# Side-chain choices in a minibinder against a FeoA-like protein

The target is a bacterial ferrous iron transporter FeoA-like domain-containing protein.

Target sequence: MNCATFNNLMTSSVSLKEEYLIVPKNLSQAEINKEYMIKDVIADDKDIVDFLFTLGCFKGETITIISILAENFVITLKDARYSIDSELAAAVLL

Starting minibinder sequence: GKVIRKIKIEDEPDPSYLRLTFTILRLKKNKDEDDENNRKYSTADVRYNKKKDKVVEAYYYDKNGKKKIDAKGVSLKEFKKILKKLN

A model of the two together, with the target as the first chain:
Amino acid sequence: MNCATFNNLMTSSVSLKEEYLIVPKNLSQAEINKEYMIKDVIADDKDIVDFLFTLGCFKGETITIISILAENFVITLKDARYSIDSELAAAVLL
Amino acid sequence: GKVIRKIKIEDEPDPSYLRLTFTILRLKKNKDEDDENNRKYSTADVRYNKKKDKVVEAYYYDKNGKKKIDAKGVSLKEFKKILKKLN
């Protein structure tokens, strides 16, 4: 891949290709010690969504995974620390 | 069955210890009625020695009240198993 039309821009595709797939889709795929902003909370089970709302997982809130322990995500959210399972984490879209 | 939904983690003045608050969901077959009894949550409140990985003291709360859990000295991993097996 390298035609002249690409070299400056969509060969920018070099940089484009190197950058895509860096942003995790949800918290369960997120990097540890990186701060993310919650985009949405979506799950098939309404009770998961309602439960996450009681934690304060609202659009625009920031959330960070500080460690992963035995299939659980230790997170900080609104100055509180929680350990949540992967099902809950997967419902938090970034 | 029972699922541990979350564990709230709070520091204590002594940095060797944490206060853990477990929220536990008891799974039941339920109708589409939006009744808080369809999905029953209970709570366990735990003092945990993170340096030794030992539970120091634990209490369980549900609709019937508060009771002490006999789990002193168990690891956090074993404590989670105990919680999932409670009545």
């Amino acid at each position: 891949m390298n035609c002249a039309t690409f070299n400056n821009l969509m060969t920018s595709s070099v940089s484009l290709k190197e950058e895509y797939l860096i942003v995790p889709k949800n918290l369960s795929q997120a990097e540890i010690n990186k701060e993310y902003m919650i985009k949405d909370v979506i799950a098939d089970d309404k009770d998961i969504v309602d439960f996450l709302f009681t934690l304060g997982c609202f659009k625009g809130e920031t959330i960070t995974i500080i460690s992963i322990l035995a299939e659980n995500f230790v997170i900080t959210l609104k100055d509180a620390r929680y350990s949540i399972d992967s099902e809950l984490a997967a419902a938090v879209l970034l | 069955g029972k699922v541990i939904r979350k564990i709230k983690i709070e520091d204590e003045p002594d940095p060797s210890y944490l206060r853990l608050t477990f929220t536990i969901l008891r799974l039941k077959k339920n109708k589409d009625e939006d009744d808080e009894n369809n999905r029953k949550y209970s709570t366990a409140d735990v003092r945990y020695n993170k340096k030794k990985d030992k539970v120091v003291e634990a209490y369980y709360y549900d609709k019937n009240g508060k009771k002490k859990i006999d789990a002193k000295g168990v690891s956090l991993k074993e404590f989670k198993k105990i919680l999932k097996k409670l009545n």

All structures and outcomes here are predicted rather than measured, and real binding may differ.

## Round 1: T23F

T23F, in the binder's second strand, scores below the starting design. It replaces a small, β-branched side chain, a shape that suits strands, with a large aromatic ring. Neither design can be placed reliably on the target, so no contact explains the drop.

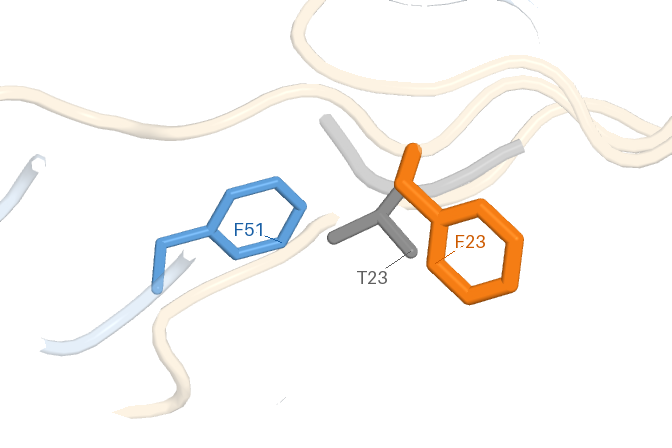
T23F is shown near target F51, with the old side chain in gray, the new one in orange and the target in blue. Dashes in these pictures mark polar contacts in a single prediction; the description keeps to bonds found in a majority of the models.

## Round 2: K8P

K8P, in the first strand, ranks worse than the start, which remains the running best. Proline lacks the backbone NH that strands use for pairing, so it may disturb the sheet. That is an inference from chemistry, as the binding position is uncertain in both designs.

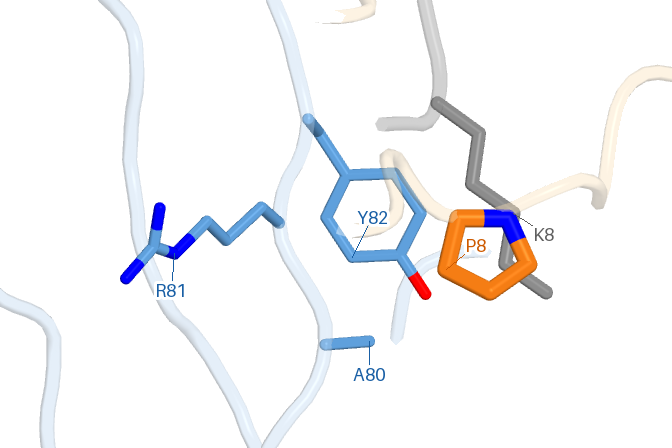
The binder's K8P mutation is shown with target A80, R81 and Y82.

## Round 3: D11A

With D11A, the binder is expected to be weaker than the running best. Alanine removes a negative charge from the first strand, but without a dependable model of either complex, the loss cannot be traced to a partner on the target.

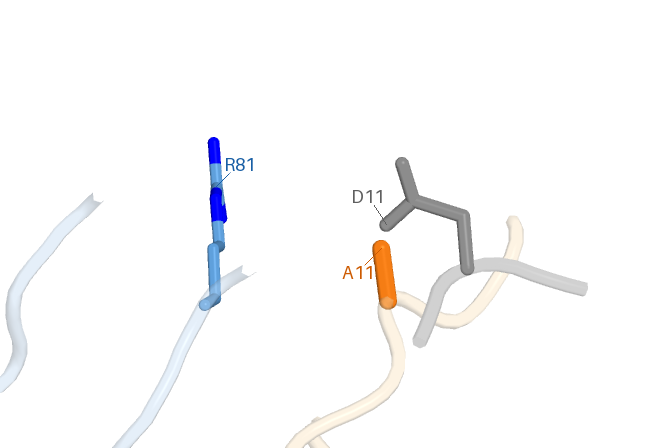
D11A is drawn alongside target R81.

## Round 4: Y41F

The loop mutation Y41F gives a poorer predicted binder. Phenylalanine keeps the ring and drops only the hydroxyl, which hints that this hydrogen-bonding group is useful. How either version meets the target is unresolved.

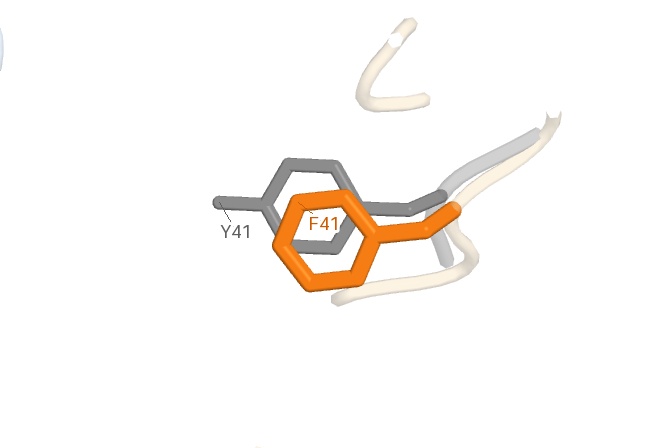
Y41F is shown with the old binder laid onto the new pose and no target residue close enough to draw.

## Round 5: Y41A

Y41A also scores below the running best. This time the loop loses the ring as well as the hydroxyl, leaving a methyl group with little surface for packing. The modelled complexes are too uncertain to show whether this affects the interface or the binder's own fold.

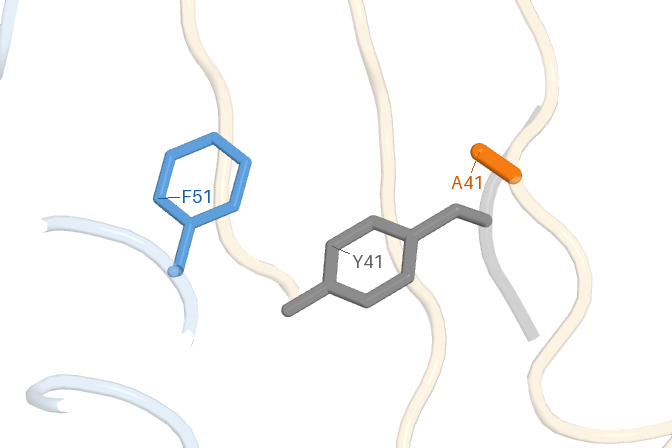
Y41A appears with target F51.

## Round 6: K8T

The modelled interaction gets weaker with K8T. Threonine is normally comfortable in a strand, so backbone disruption alone is unlikely to explain both this result and that of K8P. Lysine's length or charge may matter, though there are no trustworthy contacts to confirm it.

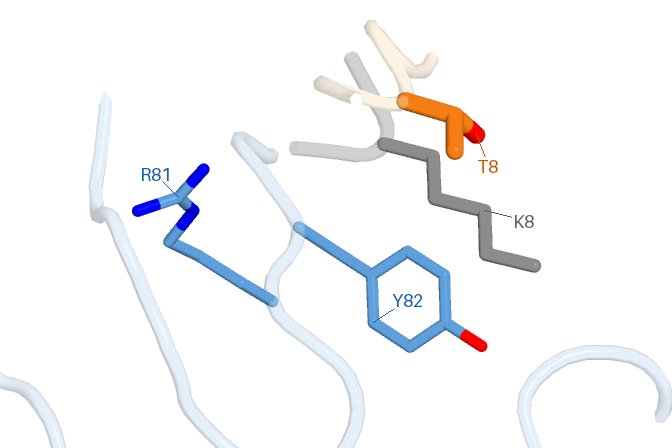
K8T is shown beside target R81 and Y82.

## Round 7: Y41I

Y41I ranks worse than the running best, and its placement on the target stays unclear. Aromatic, small and branched nonpolar replacements have now all fallen short of tyrosine. Each lacks the hydroxyl, which suggests that hydrophobic character alone is not enough in this loop.

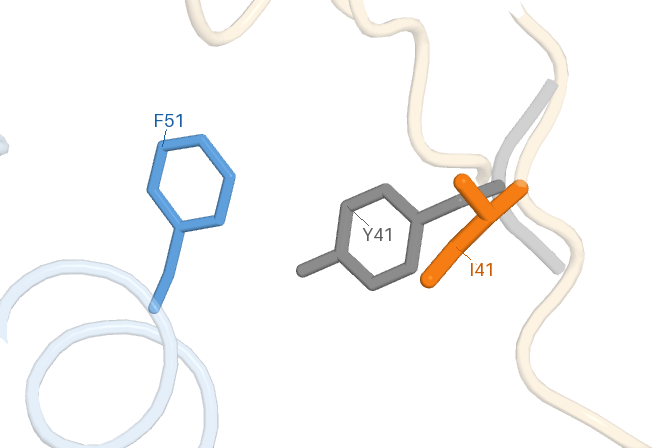
This view shows Y41I and target F51.

## Round 8: K8V

K8V is a poorer predicted binder, so the start is still the running best. Again, no reliable complex emerges. Proline, threonine and valine are all shorter than lysine and uncharged, consistent with a preference for reach or positive charge at this strand position.

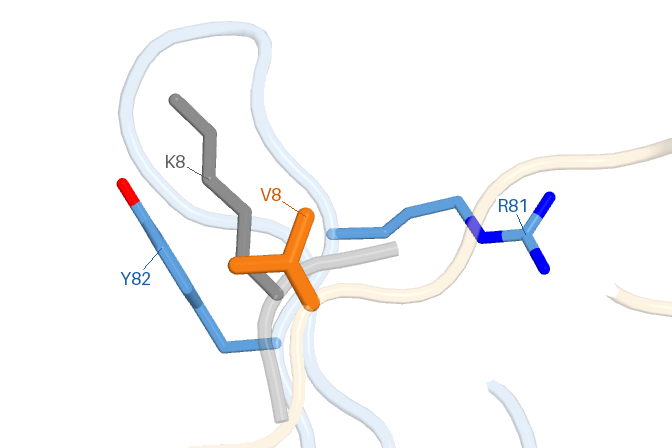
K8V is drawn with target R81 and Y82.

## Round 9: I4H

I4H, in the first strand, scores above the running best. With isoleucine the binder has no well-defined position on the target, whereas with histidine it settles into one. Binder H4 rests against target I48 and E87 and forms a hydrogen bond to target D85.

Histidine offers both a flat ring for packing and nitrogens for hydrogen bonding, which probably suits this partly acidic patch better than a pure hydrocarbon does. I4H is carried forward.

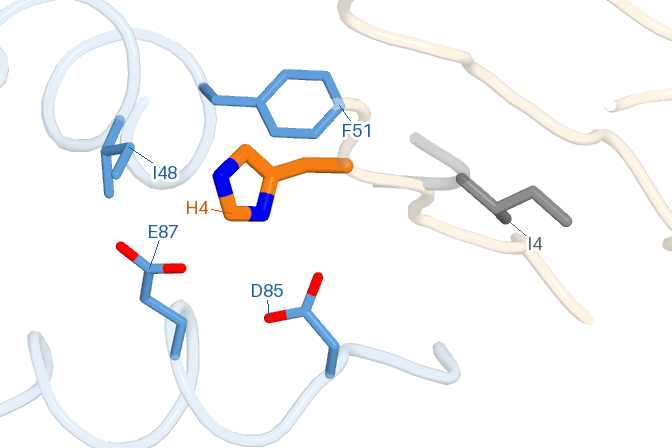
I4H is shown with target I48, F51, D85 and E87, with the old binder laid onto the new pose.

## Round 10: L25Y

L25Y ranks far worse than the new running best. Binder L25, in the second strand, lies against target D47 and F51, and with tyrosine there the binder can no longer be placed with confidence. A plausible reading is that leucine fits a space that cannot take a longer, rigid ring with a polar tip.

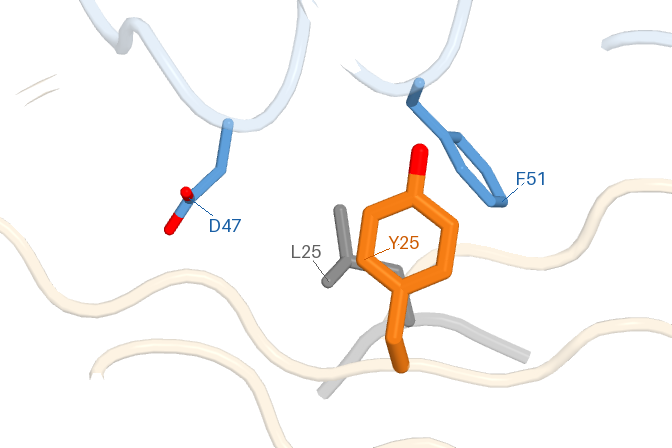
L25Y appears with target D47 and F51, with the variant superimposed on the earlier design's pose.

## Round 11: I9D

The modelled interaction gets much weaker with I9D. In the running best, I9 of the first strand packs against target R81, and their backbones share a hydrogen bond. The variant has no dependable binding position. Aspartate has the same backbone groups, but it is charged and a poor strand former, so it may undermine both packing and pairing.

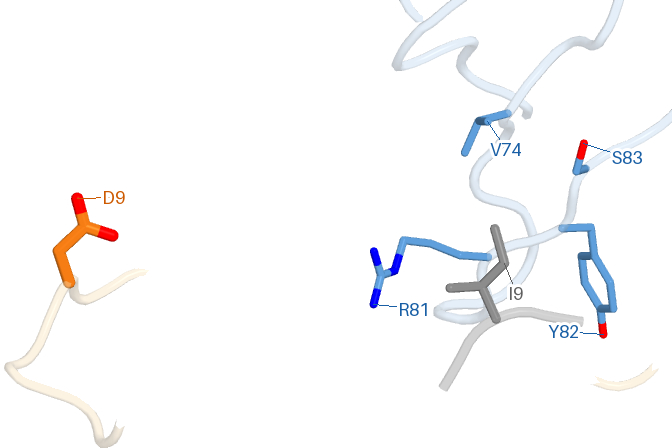
I9D is shown with target V74, R81, Y82 and S83, with the variant laid onto the earlier design's pose.

## Round 12: K40H

K40H scores below the running best. The binder's loop residue K40 forms a salt bridge with target D47, while the histidine variant's contacts are uncertain. Histidine is shorter and mostly uncharged at neutral pH, making it a likely poorer partner for the carboxylate.

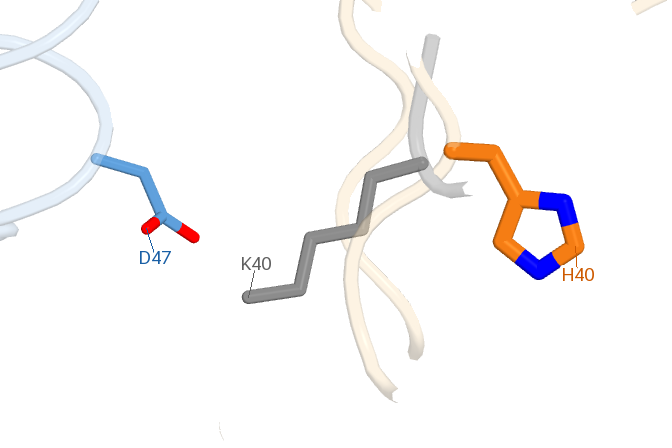
K40H is drawn next to target D47.

## Round 13: K6W

K6W is expected to be a weaker binder. From the first strand, K6 lies against target F51 and L55 and donates a hydrogen bond to target T54. Tryptophan might seem a good match for those hydrophobic helix residues, yet it leaves the complex poorly defined. Its double ring may be too bulky for the space.

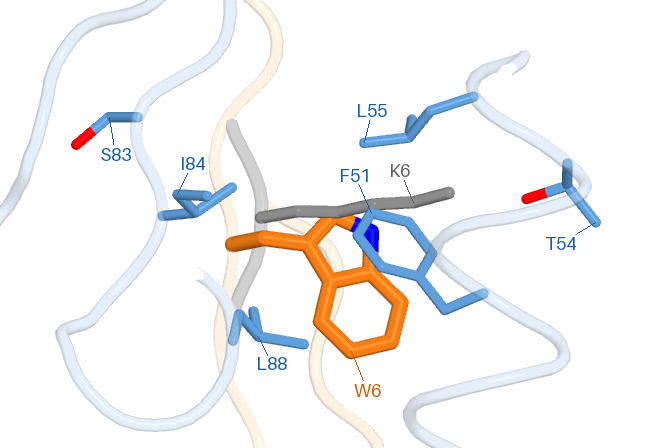
K6W is shown among target F51, T54, L55, S83, I84 and L88.

## Round 14: I9W

I9W scores far below the running best. Isoleucine's packing and backbone hydrogen bond with target R81 give way to an unreliable placement. Since a small charged residue and a large aromatic one both fare badly, this position appears to need a medium-sized, strand-friendly hydrophobic side chain.

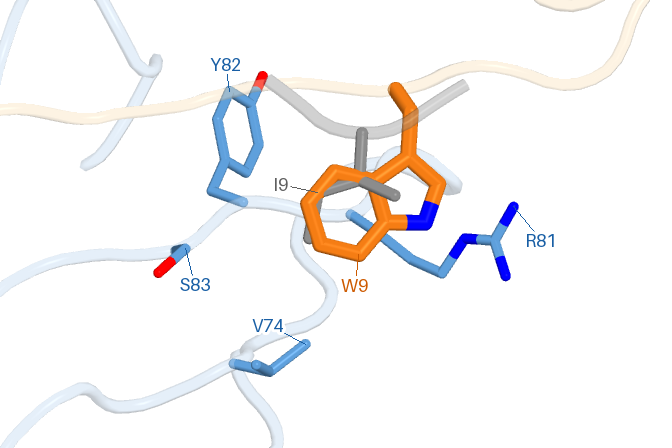
I9W appears with target V74, R81, Y82 and S83, with the variant superimposed on the earlier design's pose.

## Round 15: T23I

T23I ranks about level with the running best and is not carried forward. Threonine and isoleucine both contact target F51 from the second strand, so the hydroxyl seems dispensable. Their shared β-branched shape may be what counts, which would also fit the drop with T23F, although that mutation is made in the starting design.

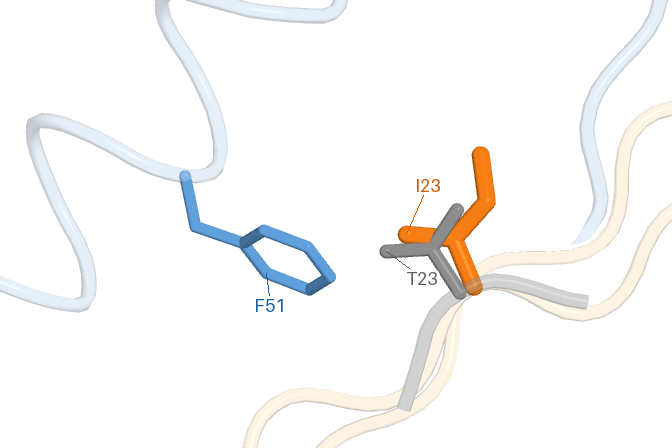
T23I is shown beside target F51.

## Round 16: L18K

L18K gives a poorer predicted binder. Binder L18, in the second strand, only grazes target R81, and the lysine variant has no clear binding position. A new positive charge near arginine could be repulsive, or leucine may support the binder's fold. So light a contact cannot settle the question.

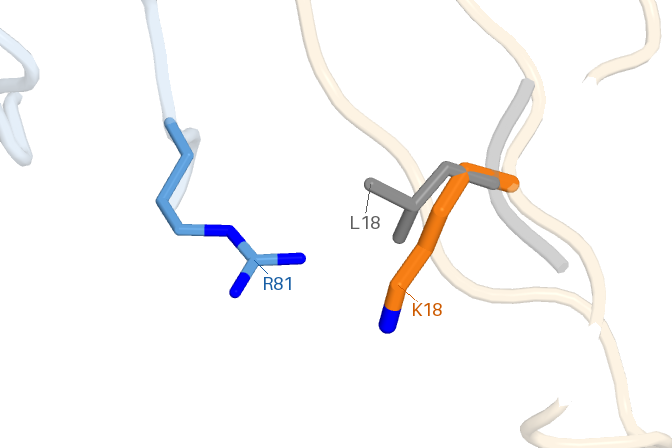
L18K is drawn with target R81.

## Round 17: K6A

With K6A, the modelled interaction gets stronger. Alanine keeps the packing against target F51 and L55 while giving up lysine's hydrogen bond to target T54. Taken with K6W, this suggests a tight spot where a methyl group fits the hydrophobic surface more easily than a large side chain does, even at the cost of a hydrogen bond. The running best becomes I4H/K6A.

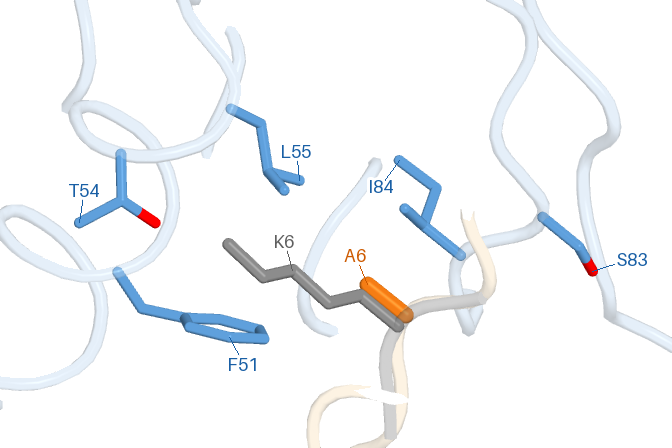
K6A is shown among target F51, T54, L55, S83 and I84.

## Round 18: R5F

R5F ranks far better than the running best and is kept. Arginine at this first-strand position makes only glancing contact with target S83, I84, D85 and L88. Phenylalanine brushes the same residues, along with target F51.

These contacts do not explain so large a gain. Phenylalanine favors strands and might steady the segment between binder H4 and A6, but that is conjecture.

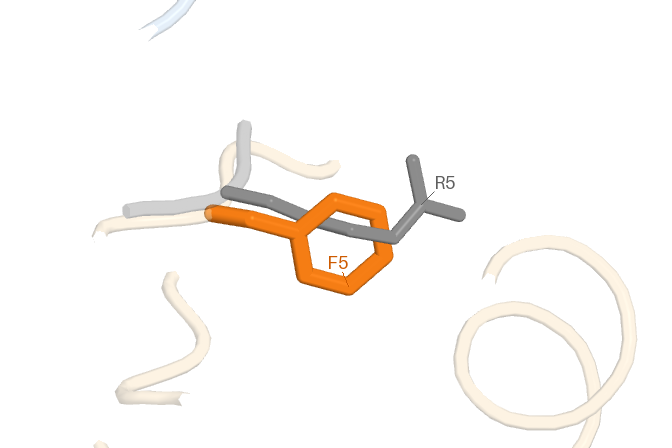
R5F is shown with no target residue close enough to draw.

## The resulting design

The best design overall is I4H/R5F/K6A, which is a far better predicted binder than the start and has a confidently modelled interface.

Final sequence: GKVHFAIKIEDEPDPSYLRLTFTILRLKKNKDEDDENNRKYSTADVRYNKKKDKVVEAYYYDKNGKKKIDAKGVSLKEFKKILKKLN

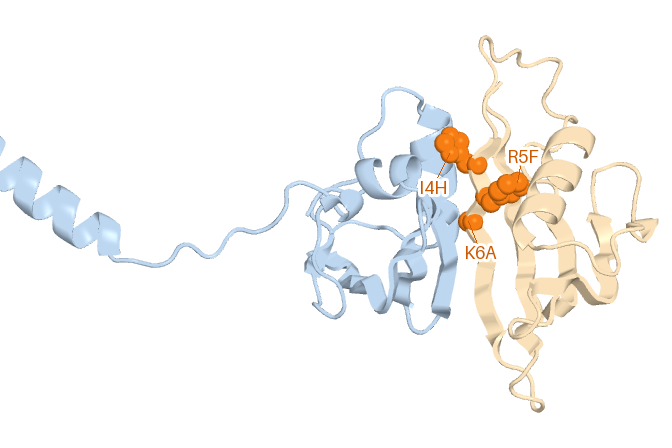
The whole final complex is shown with the target in pale blue, the binder in pale orange and the side chains that differ from the start as orange spheres.

## What this target wants from a binder

The predictions favor a binder strand that pairs with a target strand. Binder I7 and I9 make backbone hydrogen bonds to target S83 and R81, respectively, and I9 also packs against target V74 and R81. Between them, binder K8 lies against target Y82, and lysine is preferred to each shorter replacement tried. Earlier in the strand, the favored residues are histidine at position 4, which hydrogen-bonds to target D85, phenylalanine at 5, perhaps acting indirectly, and a small alanine at 6, against target F51 and L55.

On the target helix, the predictions favor closely fitting side chains around F51. Binder position 23 accepts threonine or isoleucine, L25 covers target D47, I48 and F51, and binder L27 adds packing against target I48. Binder Y41 contacts target F51 and T54 and hydrogen-bonds to the F51 backbone, which may explain the preference for tyrosine.

Complementary charges surround this core: binder K2 pairs with target E87, binder D11 with target R81, and binder K31 with target D47, the partner of binder K40 in the I4H design.

The predictions argue against bulky aromatics at binder positions 6, 9, 23 and 25, proline at 8, aspartate at 9 and lysine at 18. They also favor keeping the charges of binder K8, D11 and K40 and the hydroxyl of Y41.